The target is CysO-cysteine peptidase from Acidimicrobiaceae: MSVGTLVTMVEMQTLTRDIILAHCTQEYPLEACGMLLGDERGVSQAYPTRNEARSARIFVADPADVASARESAVSQGLNVVGVYHSHTNSEAFPSPTDVAQAPDPSWFYVVVSLARPLAELRCFAIRDGMVTELMIGEPEPSGGLVS

We start from this antibody Fv, numbered sequentially along each chain: VH: EVQLVESGGGLIQPGGSLRLSCVVSGFIISDDLVSWIRQAPGKGLEWVSVISPQGKILYADSVKGRFTISRDSSQNTLYLQMNSLRAEDTAVYYCARGFFKLDAWGQGTLVTVSS VL: DIQMTQSPSPLSASVGDRVTITCQASQDIDNKLNWYQQKPGKAPKLLIHDATTLQAGVPSRFSGSGSGTDFTFTISSLQPEDIATYYCQQFDIVPFTFGGGTKVEIK

Predicted complex (target, then binder):
Amino acid sequence: MSVGTLVTMVEMQTLTRDIILAHCTQEYPLEACGMLLGDERGVSQAYPTRNEARSARIFVADPADVASARESAVSQGLNVVGVYHSHTNSEAFPSPTDVAQAPDPSWFYVVVSLARPLAELRCFAIRDGMVTELMIGEPEPSGGLVS
Amino acid sequence: EVQLVESGGGLIQPGGSLRLSCVVSGFIISDDLVSWIRQAPGKGLEWVSVISPQGKILYADSVKGRFTISRDSSQNTLYLQMNSLRAEDTAVYYCARGFFKLDAWGQGTLVTVSS
Amino acid sequence: DIQMTQSPSPLSASVGDRVTITCQASQDIDNKLNWYQQKPGKAPKLLIHDATTLQAGVPSRFSGSGSGTDFTFTISSLQPEDIATYYCQQFDIVPFTFGGGTKVEIK
Repeated sequence: MSVGTLVTMVEMQTLTRDIILAHCTQEYPLEACGMLLGDERGVSQAYPTRNEARSARIFVADPADVASARESAVSQGLNVVGVYHSHTNSEAFPSPTDVAQAPDPSWFYVVVSLARPLAELRCFAIRDGMVTELMIGEPEPSGGLVS
Repeated sequence: EVQLVESGGGLIQPGGSLRLSCVVSGFIISDDLVSWIRQAPGKGLEWVSVISPQGKILYADSVKGRFTISRDSSQNTLYLQMNSLRAEDTAVYYCARGFFKLDAWGQGTLVTVSS
Repeated sequence: DIQMTQSPSPLSASVGDRVTITCQASQDIDNKLNWYQQKPGKAPKLLIHDATTLQAGVPSRFSGSGSGTDFTFTISSLQPEDIATYYCQQFDIVPFTFGGGTKVEIK
């Protein structure tokens, strides 16, 4: 009989996914990158950053943009909860370099593949070099929390 | 069958302008990365410019500010507007499908910049 | 910019010989390298992409190997129609750059 699954959920609205995809598509054929803002349940905002690497394979987020993302998170009562980047000609899965450079095991790691006409976006946790895919779900509607 | 056909090359004086065209068939110009590559007579290959499906444009530093890549999807045609031409721009100019790999090429059009 | 150094250039060989061309990148480019063939008076033709993958319709006597900085292109048995200049191209760091070419001639 199956032992429990390691797959967990990450909350992300369709609008947030669309912003990430639009940014990655606009930077193609260069890799795009950015910060993910939210909380421990998921991602509520994408913060695009400049990619200093000018590479089809690796990315270096502009340090000033990273600092601005942190300030934006604080001003909204959010945290920086992860990063996203695109792969211009490979699958939506963290590369060995991506895994080695993952700075925070608590973060969400979003990878977008532009290798096919239909872009693909996937989300992962990276802990001790181990990659686990997270299933993306819509947050519950907030209609019951009228204030 | 994929085909790319360049035209518009010729002899021009330094400082002059020229517009190259590349008519494609077998694919839609706005669906793929499309590049200009040049080759000076007796020399190697040099990437010049690329345009993406979404309109992102990159240029080689040697031509930035002087050359403009564009396309017309209704005519399935790629263009290269070349301004402020210099002797070192003398080359056969190829259009090619792709950027990461150039998997279809035209036969080229010769641009000669000379007094 | 990444410099690509090809050797030998030129190269003379007999029909049926195994021909080997090398390409060295000035920094690690993973497997982001292509090989092109250019016959006299013609446009280049893609033979191998991503260092080792043979383009559709290309004869199996052509092959590529290597990763990182050192790459090899091989013609297992040289044919008369293989007279051409061969170029490597890196596609890792913009601007994507070509090697200087290796002109292959038949003795």

Every structure and every effect on binding here is a computational prediction, not a measurement.

Round one makes heavy L33G+F100L and light I29L+D30E, and computed binding goes down sharply. In the parent sequence, our best design so far, heavy Leu33 and Phe100 both lie against target Tyr28 and Pro29, while the two light residues sit by target Arg57. The variant has no reliable pose. Glycine removes an entire hydrophobic side chain, a plausible cost, but we cannot separate the four mutations.

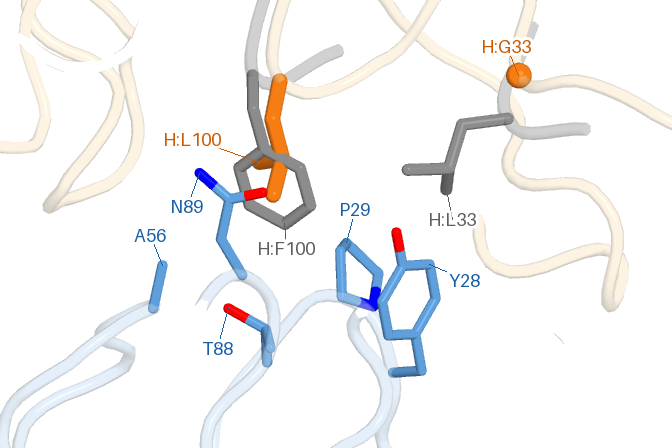
Heavy L33G+F100L near target Tyr28 and Pro29, with old side chains gray, new ones orange and target residues blue. Each close-up shows one of several predicted models, with close polar atoms joined by dashes; the description keeps to bonds found in a majority of the models.

Round two, again from the starting design, pairs heavy F100W with light K32H and comes out behind in the prediction. In heavy CDR3, tryptophan meets target Tyr28, Pro29 and Thr88, just as phenylalanine does. In light CDR1, histidine settles against target Ala56 and Arg57, whereas lysine only grazes Arg57 and Asn89. These contacts do not explain the decline.

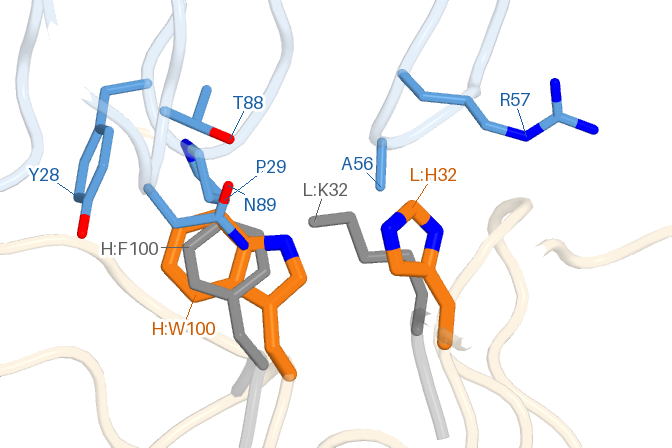
Heavy F100W and light K32H with target Tyr28, Pro29, Ala56 and Arg57.

With heavy L33Y+F100M and light D28Y+D30Q in round three, predicted affinity decreases greatly. No dependable complex emerges, so we can only infer causes. Tyrosine may crowd the space leucine fills beside target Tyr28 and Pro29, and the light mutations remove two negative charges near target Arg57.

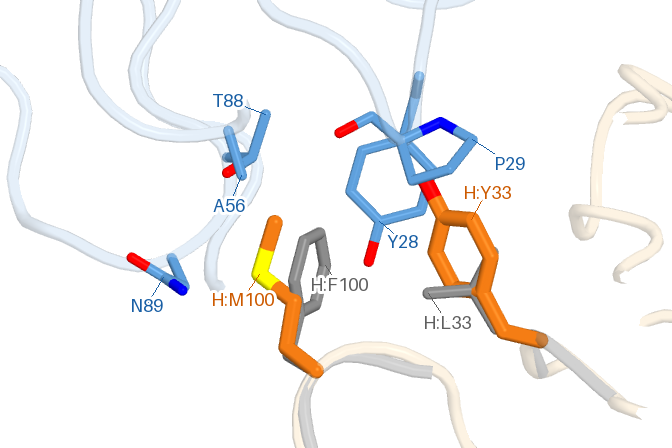
Heavy L33Y+F100M, overlaid on the parent's pose, beside target Tyr28 and Pro29.

Round four brings heavy S52N+F100M and light I93F+F96Y, and falls far behind in the prediction. Heavy Ser52, in CDR2, normally hydrogen-bonds to the backbone of target Tyr28. The longer asparagine may not fit that geometry, though the variant's placement is too uncertain to tell.

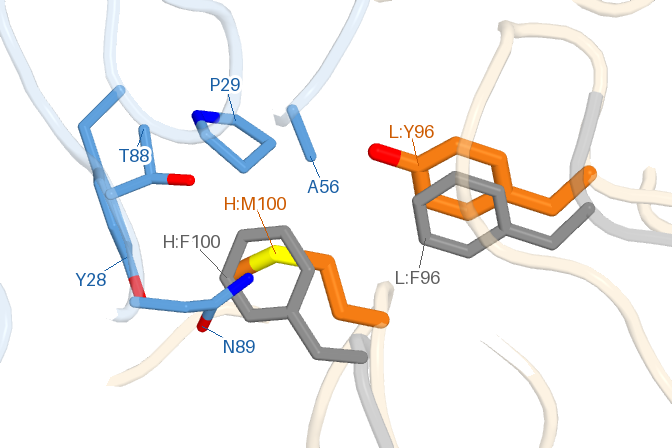
Heavy F100M and light F96Y with target Tyr28, Pro29 and Ala56.

In round five, heavy K56R+F99V+F100Y and light F91L send computed binding steeply down. The parent sequence has heavy Lys56 in a salt bridge with target Glu27, both heavy phenylalanines on target Pro29, and light Phe91 brushing target Ala56 and Asn89. Arginine keeps the charge, so altered shape may be the trouble, but there is no trustworthy pose to check.

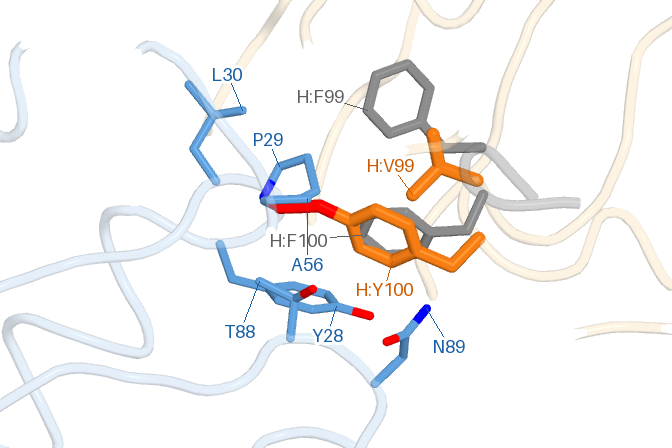
Heavy F99V+F100Y around target Tyr28, Pro29 and Thr88.

Round six tries heavy F99V+F100L, and predicted affinity decreases. The smaller side chains keep their target partners, but contacts shift elsewhere. Heavy Gln54 reaches target Gln26, and light Lys32 and Asp50 gain hydrogen bonds to target Asn89, while heavy Ser52 and Pro53 lose their packing against target Tyr28. The two aromatic rings may seat the antibody in a way the new polar contacts cannot replace.

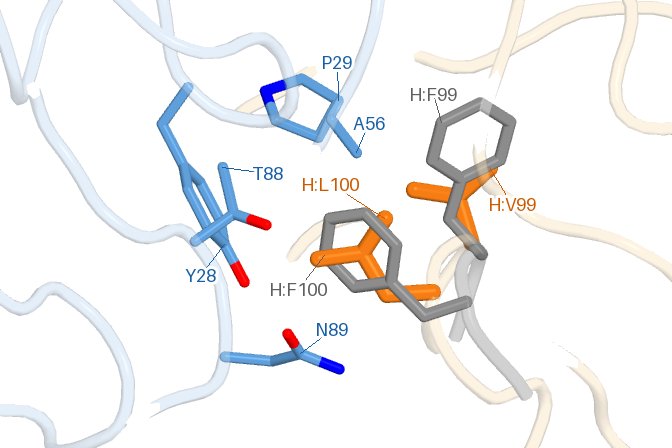
Heavy F99V+F100L beside target Tyr28, Pro29 and Thr88.

Heavy I29V+L33V, round seven, comes out behind in the prediction. Both positions are in CDR1, but heavy residue 29 has no lasting target contact before or after. At heavy 33, valine keeps target Tyr28 and loses Pro29, suggesting that leucine's extra reach matters.

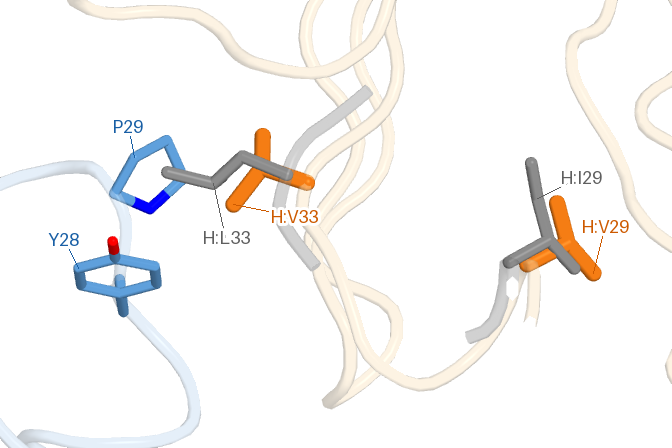
Heavy I29V+L33V with target Tyr28 and Pro29.

Round eight combines heavy L33I+K56E with light D28S+I29T, and computed binding goes down a long way. The variant cannot be placed with confidence. Swapping heavy Lys56 for glutamate would turn its salt bridge with target Glu27 into a repulsion, a likely contributor, although three other mutations come along.

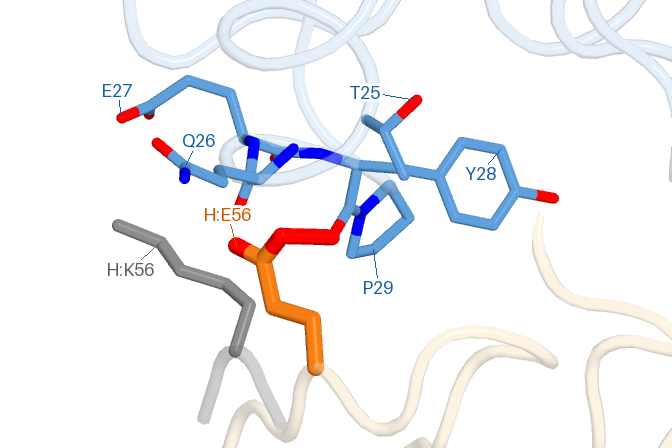
Heavy K56E near target Glu27, Tyr28 and Pro29.

Round nine tries light K32Y+I93F, and predicted affinity increases. Both old side chains merely skim the target. Now light Tyr32 rests against target Ala56 and Arg57, and light Phe93, in CDR3, against target Ser55 and Ile58. Broad rings probably cover this loop better, though we cannot divide the credit. This becomes the parent sequence.

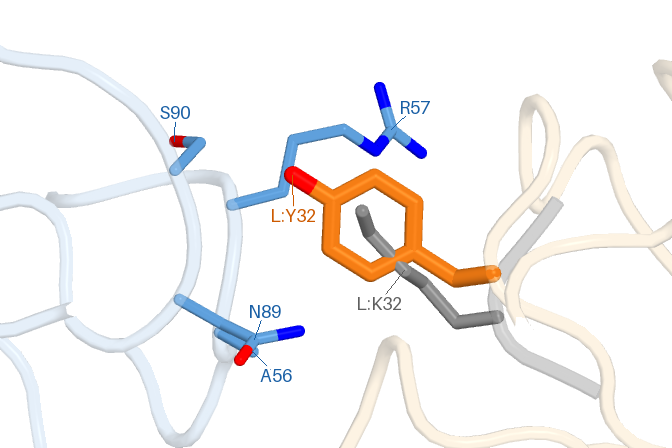
Light K32Y beside target Ala56, Arg57 and Asn89.

On that background, round ten adds heavy S52A and light I29Y+D92G+V94I, and computed binding goes down. Heavy Ala52 has no hydroxyl, so the hydrogen bond to target Tyr28 disappears. Light Gly92 keeps its backbone hydrogen bonds but gives up aspartate's packing and salt bridge with target Arg57. Contacts at the other two positions are unchanged, making those losses the likelier causes.

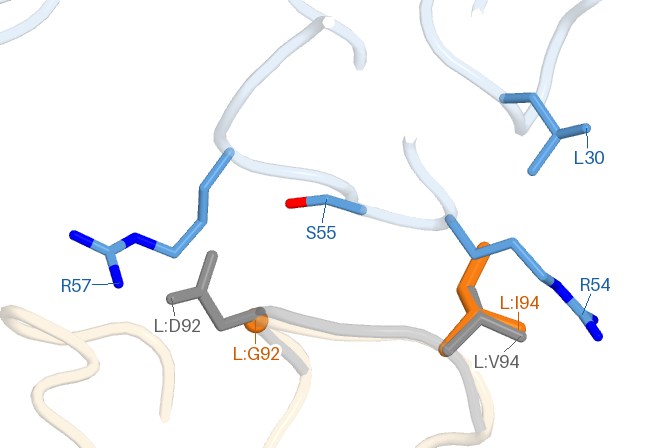
Light D92G+V94I with target Arg54, Ser55 and Arg57.

Round eleven, heavy L58T with light I29V+F91Y+D92T, lands far behind in the prediction. One threonine shortens the side chain that meets target Leu30, and the other removes the charge that pairs with target Arg57. Either could matter, but no credible pose is available to settle it.

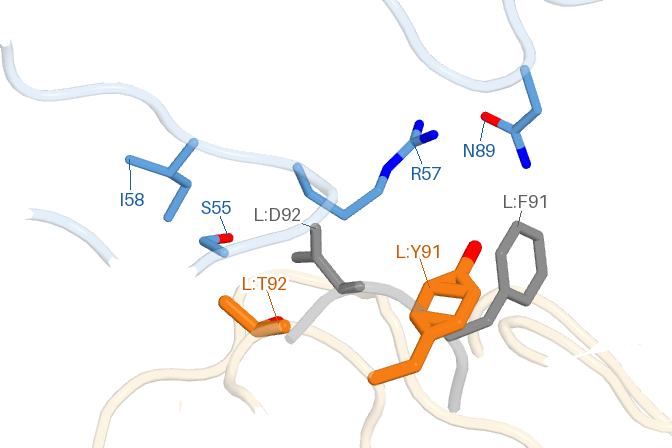
Light F91Y+D92T near target Ser55, Arg57 and Asn89.

For heavy S52Y+F99V in round twelve, predicted affinity decreases sharply. The antibody has no well-defined placement. Since heavy F99V is compatible with a pose in round six, suspicion falls on tyrosine, probably too bulky where serine approaches the backbone of target Tyr28.

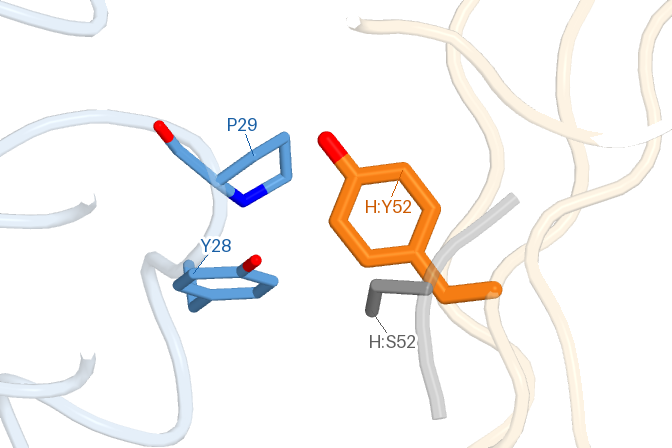
Heavy S52Y beside target Tyr28 and Pro29.

Round thirteen combines heavy I29V with light D28F+D30E+F96Y, and computed binding goes up. Light Phe28 keeps the backbone hydrogen bond that aspartate makes to target Arg57 and adds packing against it, while light Glu30 preserves both charge and contact there. Light Tyr96 now just brushes target Ala56, heavy Val29 stays uninvolved, and light Asp92 loses a backbone hydrogen bond to target Ser55. A ring against arginine is an appealing explanation, but no variant isolates it. All four mutations join the parent sequence.

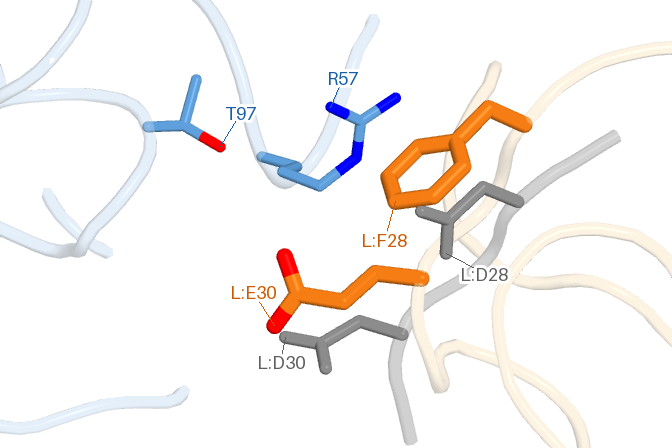
Light D28F+D30E with target Arg57 and Thr97.

Round fourteen makes heavy L33F+K56R and light F93Y+V94P, and comes out far behind in the prediction. Light Val94 forms a main-chain hydrogen bond with the backbone of target Arg54, which proline, rigid and lacking an amide hydrogen, could disrupt. Heavy Phe33 might also crowd target Tyr28. Without a reliable pose, both remain guesses, and the parent sequence stands.

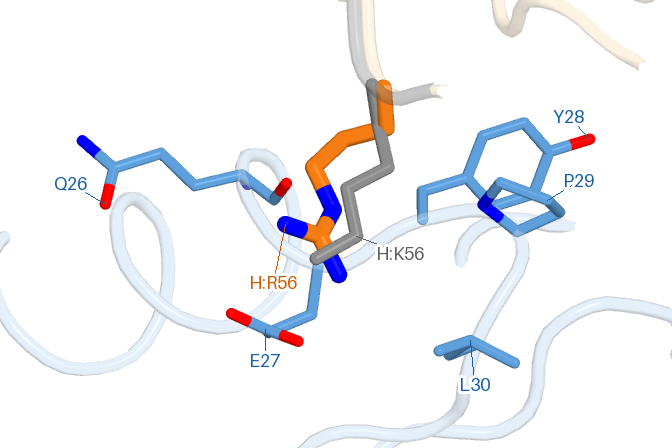
Heavy K56R, overlaid on the parent's pose, near target Glu27, Tyr28 and Pro29.

The best design is therefore that of round thirteen, carrying heavy I29V and light D28F+D30E+K32Y+I93F+F96Y: VH: EVQLVESGGGLIQPGGSLRLSCVVSGFIVSDDLVSWIRQAPGKGLEWVSVISPQGKILYADSVKGRFTISRDSSQNTLYLQMNSLRAEDTAVYYCARGFFKLDAWGQGTLVTVSS VL: DIQMTQSPSPLSASVGDRVTITCQASQFIENYLNWYQQKPGKAPKLLIHDATTLQAGVPSRFSGSGSGTDFTFTISSLQPEDIATYYCQQFDFVPYTFGGGTKVEIK

It comes out far ahead of the start in the prediction, with moderate confidence in its modelled interface.

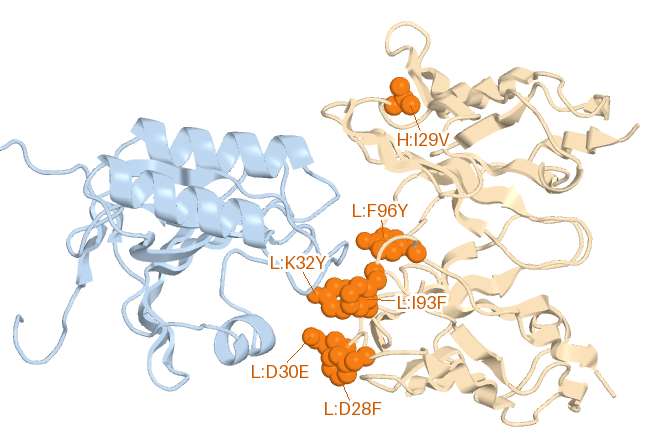
The whole final complex, target pale blue and binder pale orange, with side chains that differ from the start as orange spheres.

So what does this target want? Around target Glu27 to Leu30, the predictions favor the heavy chain's original contacts: hydrophobic Leu33 and Leu58, aromatic Phe99 and Phe100, a small hydrogen-bonding Ser52 and a positive Lys56. Along target Arg54 to Ile58, they favor aromatic rings at light 28, 32 and 93, acidic side chains at light 30 and 92, and a backbone free to hydrogen-bond at light 94.

Because the mutations always come in groups, the cautions are inferences: avoid reshaping the hydrophobic cluster on target Tyr28 and Pro29, adding bulk at heavy 52, placing proline at light 94, or giving up the salt bridges to target Glu27 and Arg57.